# Fitting an antibody to a phage integrase SAM-like domain

How does an antibody grip a surface that mixes charges with oily rings? Our target, a phage integrase SAM-like domain-containing protein from Limosilactobacillus reuteri, offers helices studded with lysine, glutamate and aromatic residues, flanked by loops. A binder must cover the nonpolar patches without stranding polar groups away from water.

Structures and binding changes here are all computed by a prediction model, not measured.

Target sequence: MVQVGKKRAIKFWKYYKEWYETYKYGDVRDVTYQRYILTGKQIKKLAPDLMLDKITRADIQKLINAYGQTHEKVTVRNFYRLLEAPIRDAVYEGWISRDPCYKIRITSQVRRKRNLRNG

Starting antibody Fv: VH: EVQLVESGGGLVQPGRSLRLSCAASGFDFDDTKFHWVRQAPGKGLEWVSGISLTGFFMGYADSVKGRFTISRDNAKNSLYLQMNSLRAEDTALYYCAKESESDDTPTFAFYVWGQGTMVTVSS VL: DIQMTQSPSSVSASVGDRVTITCRATQGNSRVLAWYQQKPGKAPKLLIYAPDLLLSGVPSRFSGSGSGTDFTLTISSLQPEDFATYYCQQGRFPSSTFGGGTKVEIK

This is the structural model for those sequences.
């Protein structure tokens, strides 16, 4: 049975990695597990210094906006969906004091390409 | 070379405490998950406890829950097992073991084991 | 909570024989099953993980298979150095369970 330690300073990307290694390995299909791995690498790339116990709504919105600079809206929505469970676990455990996912907007600066005939 | 060396075993009376250490070298300790596994004389392997990269997540076998505490000090490349309220049935050779440090194929297996440190709980 | 039943508890075989060891779990998860070899006085050694991938350096006469709740370790042609005790393991970090072991003895 999984036990969790006392609240402590940990980078969000590292918490995300430990979370999916603890709860998702062996419980989901390989392709789904690979999406957790890729998502964790993106969190490390885009928010390397974000601390778990300091996450705010603005921090999550900033992360989503940063990912949306180079990805279409559907891709950004899928990325966000893979953040929700570990963040909610952190809120439930009291490691994050307020739900930082409240009213997060999915944004993208990349428009979906139309048919192969461009412009 | 990758190496795990356990220490801290010994002969103790029931009800007493003992702290085991596992010194690690030759790999990225900070990116590695660790476990304690024990083996009573002439018996099979029994998983005891496991710990995540930073120690944020931990697990314990039911037989030791509430009495044993796994911990790690990443600055010292060391893993620990604090064993309180020891019982005769805790008598065993205690191994530390590590999972893979790479993020290649995500697998659950104990790739490297130490030589073990013997704990004997007897009056 | 997964329980592991490993059989047989011991087997006597001759050099060159095919030896098969089985492991049954209360819940199947092939990605988390591993096999270990242990010789007297030595620490266990990983042979196979996930449940059919050989660790680098393990002889090809060892193979793993299985799905659902039933898994096997096979030694296709037993060698003198293979006589040891073998354990299956199921685990999902942070927890794990070992099978009871199979002692392979040479006749």
């Amino acid at each position: 049975m999984v036990q969790v330690g006392k609240k402590r300073a940990i980078k969000f990307w590292k918490y995300y990695k430990e979370w999916y290694e603890t709860y998702k390995y062996g419980d989901v299909r390989d392709v789904t597990y690979q999406r957790y791995i890729l998502t964790g690498k993106q969190i490390k790339k885009l928010a390397p210094d974000l601390m778990l116990d300091k996450i705010t709504r603005a921090d999550i919105q900033k992360l989503i906006n940063a990912y949306g600079q180079t990805h279409e809206k559907v891709t950004v929505r899928n990325f966000y969906r893979l953040l929700e469970a570990p963040i909610r676990d952190a809120v439930y455990e009291g490691w994050i004091s307020r739900d930082p996912c409240y009213k997060i907007r999915i944004t993208s600066q990349v428009r979906r390409k139309r048919n192969l005939r461009n412009g | 070379e990758v190496q795990l060396v356990e220490s801290g075993g010994g002969l103790v009376q029931p009800g007493r405490s003992l702290r085991l250490s596992c010194a690690a070298s030759g790999f990225d300790f900070d990116d590695t998950k660790f476990h304690w596994v024990r083996q009573a004389p002439g018996k099979g392997l029994e998983w005891v406890s496991g710990i995540s990269l930073t120690g944020f997540f931990m697990g314990y076998a039911d037989s030791v829950k509430g009495r044993f505490t796994i911990s790690r000090d990443n600055a010292k490349n060391s893993l620990y097992l604090q064993m309180n309220s020891l019982r005769a049935e805790d008598t065993a050779l205690y191994y530390c073991a590590k999972e893979s440090e790479s993020d290649d194929t995500p697998t659950f297996a104990f790739y490297v084991w130490g030589q073990g440190t013997m704990v004997t709980v007897s009056s | 909570d997964i329980q592991m039943t490993q059989s047989p508890s011991s087997v006597s075989a001759s050099v060159g024989d095919r030896v098969t060891i089985t492991c049954r779990a209360t819940q199947g998860n092939s990605r988390v099953l591993a096999w270990y070899q242990q010789k007297p006085g030595k620490a266990p050694k990983l042979l196979i993980y996930a449940p059919d991938l050989l660790l680098s350096g393990v002889p090809s006469r060892f193979s793993g298979s299985g799905s659902g709740t039933d898994f096997t370790l096979t030694i296709s042609s037993l060698q003198p150095e293979d006589f040891a005790t073998y354990y299956c393991q199921q685990g999902r970090f942070p927890s794990s369970t070992f099978g009871g072991g199979t002692k392979v003895e040479i006749k």

Numbering runs sequentially along each chain. Each round modifies the template, the best design so far.

## Round 1: heavy-chain T to V at position 107

Problem: How would this CDR-H3 substitution change engagement with the target?

Solution: Predicted engagement is about unchanged, so the template stays. Heavy-chain T107 makes a backbone hydrogen bond to target Y25, while the similarly shaped valine only grazes that residue. The bond appears dispensable.

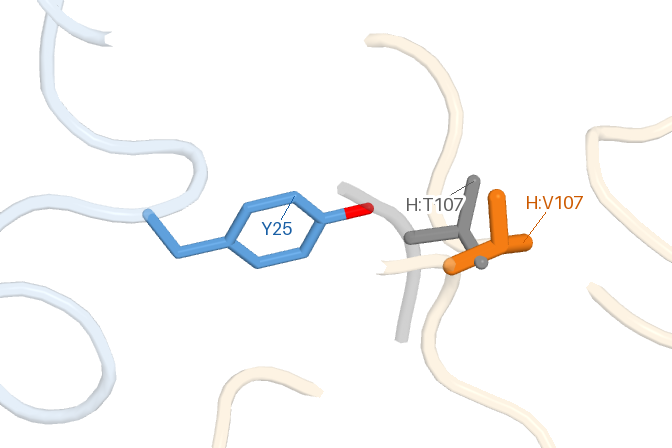
Heavy-chain T to V at position 107 beside target Y25, with the old side chain gray, the new orange and the target blue. Dashes in these pictures mark polar contacts in a single prediction; some don't hold up in repeat predictions, and the text doesn't count them.

## Round 2: heavy-chain F to H at position 57; light-chain F to L at position 93

Problem: How does binding shift with these CDR-H2 and CDR-L3 substitutions?

Solution: Predicted binding shifts downward, and the template stays. Heavy-chain F57 nestles among target V2, V4, E18, W19, T22 and Y23, and light-chain F93 touches target T22. The variant cannot be placed reliably, but polar histidine and smaller leucine may cover this patch less well.

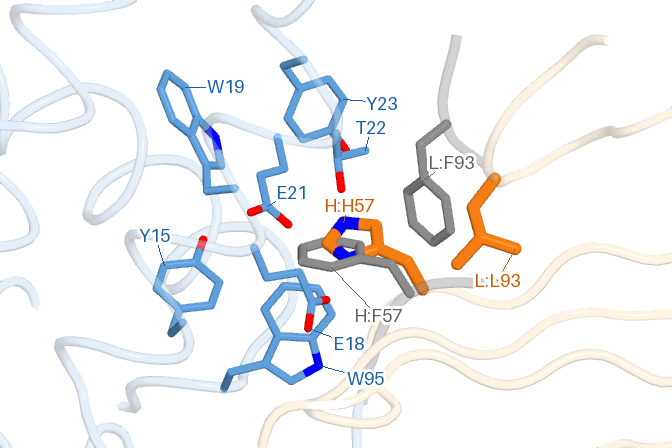
Heavy-chain F to H at position 57 and light-chain F to L at position 93, with target W19, T22 and Y23.

## Round 3: heavy-chain F to I at position 57; light-chain F to S at position 93

Problem: How does this pair compare with the template in affinity?

Solution: It falls short in the prediction and is dropped. The model again finds no trustworthy arrangement. Both rings around target T22 are gone, so either loss could be responsible.

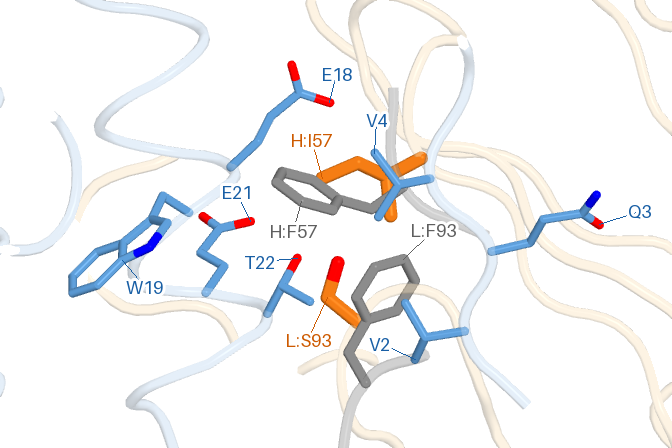
Heavy-chain F to I at position 57 and light-chain F to S at position 93, with target E18, W19 and T22.

## Round 4: heavy-chain G to L at position 55

Problem: What does this CDR-H2 substitution do to affinity?

Solution: It reduces predicted affinity and is discarded. Heavy-chain G55 only brushes target R8, and the variant's placement is uncertain. Glycine permits backbone angles that other residues resist, which this loop may need.

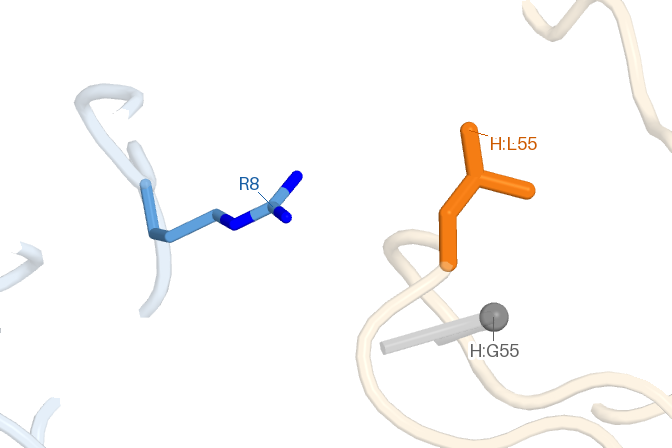
Heavy-chain G to L at position 55, with target R8.

## Round 5: heavy-chain L to N at position 53, F to Y at 57 and F to L at 108; light-chain S to A at 95

Problem: What happens to complex formation with these substitutions?

Solution: It is predicted to be largely unaffected, so the template stays. Heavy-chain Y57 keeps phenylalanine's packing partners, suggesting that either ring serves. Heavy-chain N53 loosens against target E18, heavy-chain L108 loses a backbone hydrogen bond to target Y25, and light-chain A95 gives up a faint touch on target M1.

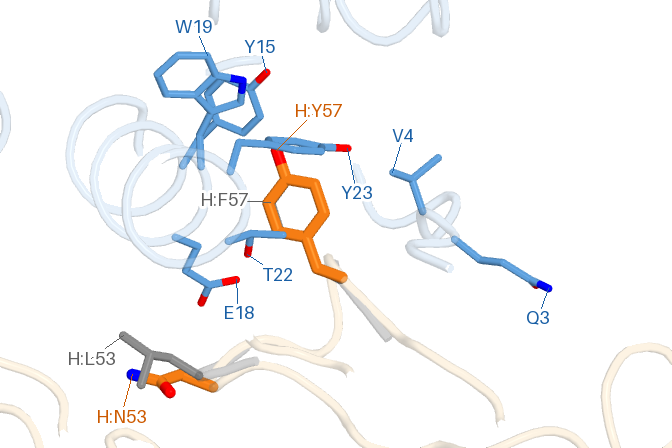
Heavy-chain F to Y at position 57 and L to N at position 53, with target E18, W19 and Y23.

## Round 6: heavy-chain T to S at position 54 and P to Y at 106

Problem: True or false: this pair weakens binding.

Solution: False, predicted binding strengthens, and this becomes the template. Heavy-chain S54 retains threonine's hydrogen bonds to target R8 and E18, with less packing. In CDR-H3, heavy-chain Y106 still rests on target Y25, but loses proline's backbone bond there and its contact with target Y33. Heavy-chain K33 gains packing against target E21. These contacts do not clearly explain the improvement.

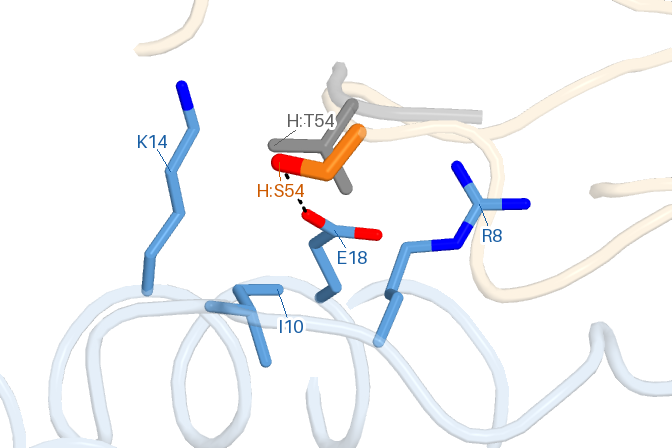
Heavy-chain T to S at position 54, with target R8, I10, K14 and E18.

## Round 7: heavy-chain D to S at position 30 and G to Y at 55

Problem: How would these CDR-H1 and CDR-H2 substitutions change engagement?

Solution: They weaken predicted engagement and are dropped. Heavy-chain position 30 skims target K14 either way. Heavy-chain Y55 now leans on target R8, but heavy-chain L53 loses target K17, perhaps because replacing glycine distorts the loop.

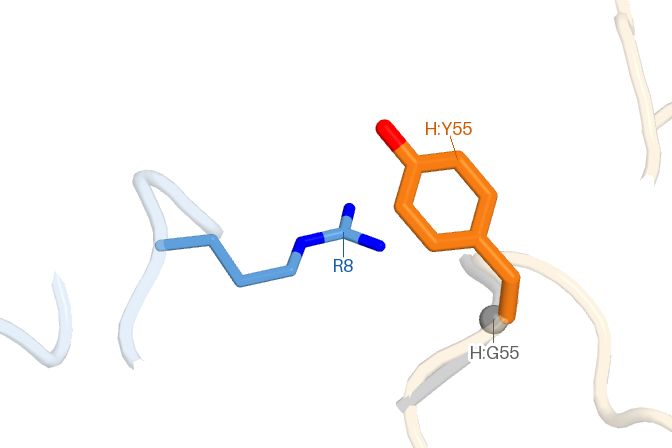
Heavy-chain G to Y at position 55, with target R8.

## Round 8: heavy-chain S to R at position 54, F to M at 56 and D to T at 104; light-chain R to K at 31

Problem: How does binding shift with this combination?

Solution: Predicted binding shifts sharply downward, and the template stays. Heavy-chain R54 loses serine's side-chain hydrogen bond to target E18 and puts positive charge near target K14, a plausible source of repulsion. Heavy-chain T104 forfeits a salt bridge to target K41. Heavy-chain M56 preserves most contacts, while light-chain K31 keeps the salt bridge to target D30 but loses a backbone bond to target Y25.

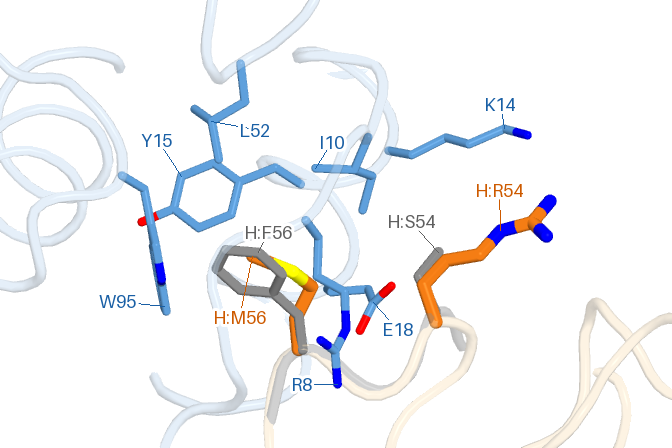
Heavy-chain F to M at position 56 and S to R at position 54, with target R8, K14, Y15 and E18.

## Round 9: heavy-chain L to P at position 53

Problem: How does this CDR-H2 variant compare with the template in affinity?

Solution: It is predicted to outperform the template and replaces it. Leucine lies against target K14, K17 and E18, and proline against only E18. Since contact shrinks, the benefit may come from proline stiffening the loop in a useful shape.

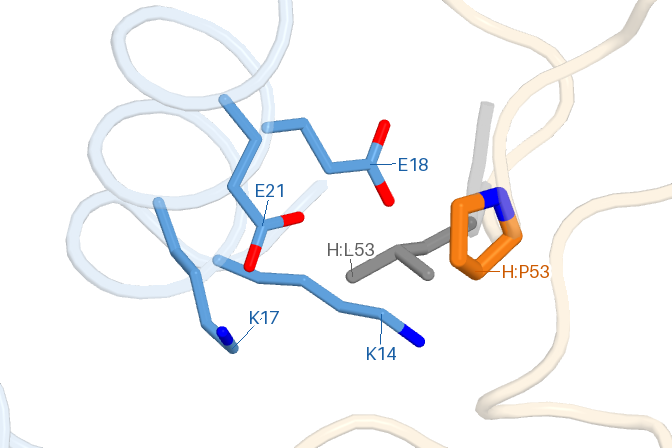
Heavy-chain L to P at position 53, with target K14, K17, E18 and E21.

## Round 10: heavy-chain G to W at position 55, G to S at 59 and S to K at 102; light-chain R to I at 31

Problem: What do these substitutions do to affinity?

Solution: They greatly reduce predicted affinity and are discarded. Heavy-chain W55 reaches target R8, but again displaces the glycine. Heavy-chain K102 loses serine's hydrogen bond to target K17, and heavy-chain D104 loses its salt bridge to target K41, though heavy-chain D103 gains one to target K17. Heavy-chain position 59 and light-chain position 31 are marginal before and after.

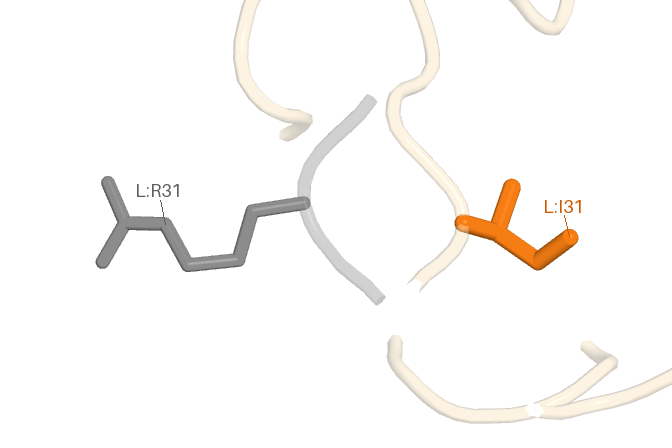
Light-chain R to I at position 31, with the old binder overlaid on the new pose and no target residue close enough to draw.

## Round 11: heavy-chain F to V at position 56 and D to Y at 104; light-chain S to Y at 30 and P to N at 94

Problem: What happens to complex formation with this set?

Solution: It is predicted to be favored, giving a new template. Heavy-chain Y104 trades a salt bridge for packing against target K17, I37 and K41, whose hydrocarbon portions suit a ring. In CDR-L1, light-chain Y30 covers target G26 through R29 and bonds backbone to backbone with G26, where serine made no lasting contact.

Heavy-chain V56 keeps target R8, Y15 and W95 but releases G5 and I10, and light-chain N94 moves from target V2 to T22. The tyrosines plausibly help, though neither is tested alone.

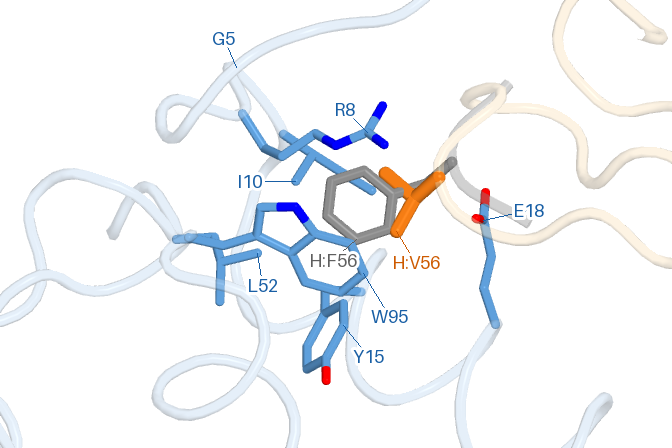
Heavy-chain F to V at position 56, with target R8, Y15 and W95.

## Round 12: heavy-chain P to F at position 53

Problem: True or false: this substitution weakens binding.

Solution: True, predicted binding becomes much weaker, and proline stays. Phenylalanine extends the packing from target E18 to K14 and E21, and adds a backbone hydrogen bond to E18. More contact evidently need not help: the ring may shield these charges from water, and proline's rigidity is lost.

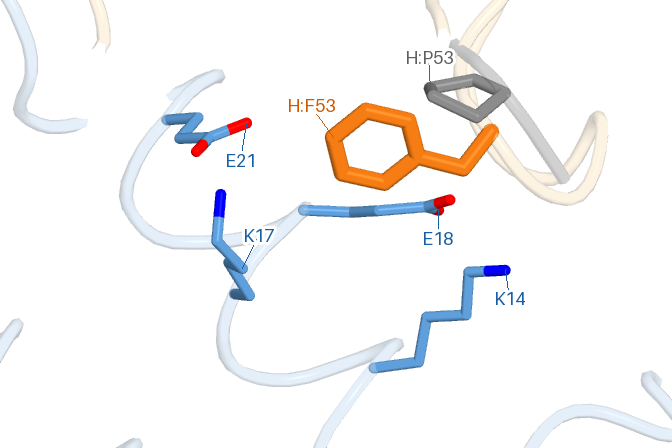
Heavy-chain P to F at position 53, with target K14, K17, E18 and E21.

## Round 13: heavy-chain K to R at position 33, V to N at 56 and F to P at 108; light-chain Y to R at 30

Problem: How would these substitutions change engagement?

Solution: They weaken predicted engagement and are dropped. Heavy-chain R33 keeps the salt bridge to target E21 but approaches the like-charged K17. Polar heavy-chain N56 abandons target R8, Y15 and W95 for a hydrogen bond to the K7 backbone. Heavy-chain P108 loses its backbone bond to target Y25, and light-chain R30 covers less of the neighboring loop. Any of these could contribute.

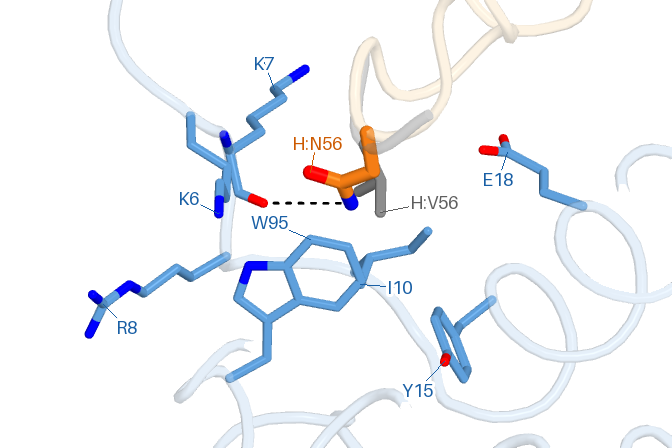
Heavy-chain V to N at position 56, with target K7, R8, Y15 and W95.

## Round 14: heavy-chain F to V at position 57, Y to F at 104, T to S at 107 and F to Y at 108

Problem: How does binding shift with these changes?

Solution: Predicted binding shifts far downward, and the template stays. No dependable complex emerges, so the new contacts are unknown. The CDR-H3 substitutions, facing target K17, I37, K41 and Y25, are conservative. That makes the lost ring at heavy-chain position 57 the likeliest, though unproven, cause.

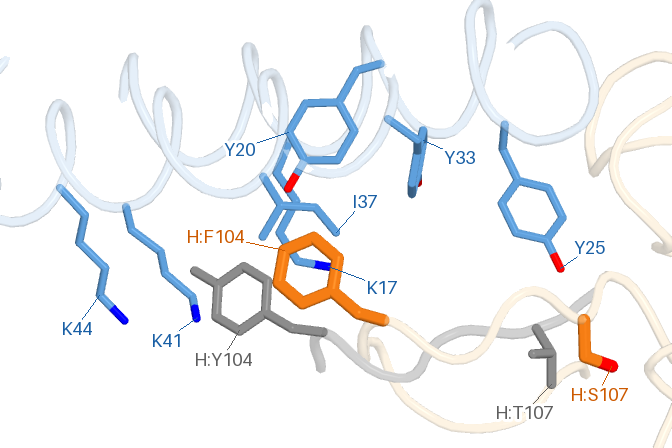
Heavy-chain Y to F at position 104 and T to S at position 107, overlaid on the earlier design's pose, with target K17, Y25, I37 and K41.

## What this target wants

The best design is the round 11 template, which also carries the substitutions from rounds 6 and 9. It has a confidently modelled interface and is predicted to bind far better than the start.

Final sequence: VH: EVQLVESGGGLVQPGRSLRLSCAASGFDFDDTKFHWVRQAPGKGLEWVSGISPSGVFMGYADSVKGRFTISRDNAKNSLYLQMNSLRAEDTALYYCAKESESDYTYTFAFYVWGQGTMVTVSS VL: DIQMTQSPSSVSASVGDRVTITCRATQGNYRVLAWYQQKPGKAPKLLIYAPDLLLSGVPSRFSGSGSGTDFTLTISSLQPEDFATYYCQQGRFNSSTFGGGTKVEIK

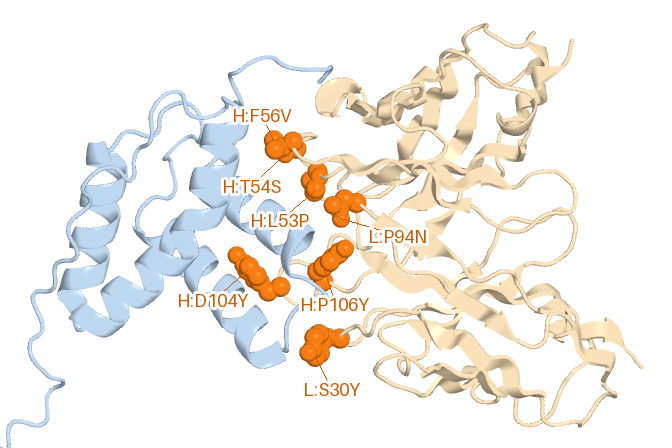
The final complex, with the target pale blue, the binder pale orange and side chains that differ from the start as orange spheres.

In heavy-chain CDR-H2, the predictions favor proline at 53, a small hydroxyl at 54 for target E18, glycine at 55, a nonpolar residue at 56 against target Y15 and W95, and phenylalanine or tyrosine at 57 beside target W19 and Y23.

They also favor tyrosines at heavy-chain 104 and 106 and light-chain 30, covering target I37, Y25 and the G26 to R29 loop respectively, although these arrive with other changes. Light-chain F93 remains against target T22. Salt bridges join heavy-chain D31 to target K14, heavy-chain K33 to target E21, and light-chain R92 to target D27.

The predictions argue against bulk at heavy-chain 55, phenylalanine at heavy-chain 53, removing the rings around target T22, and bringing positive charge closer to target K14 and K17.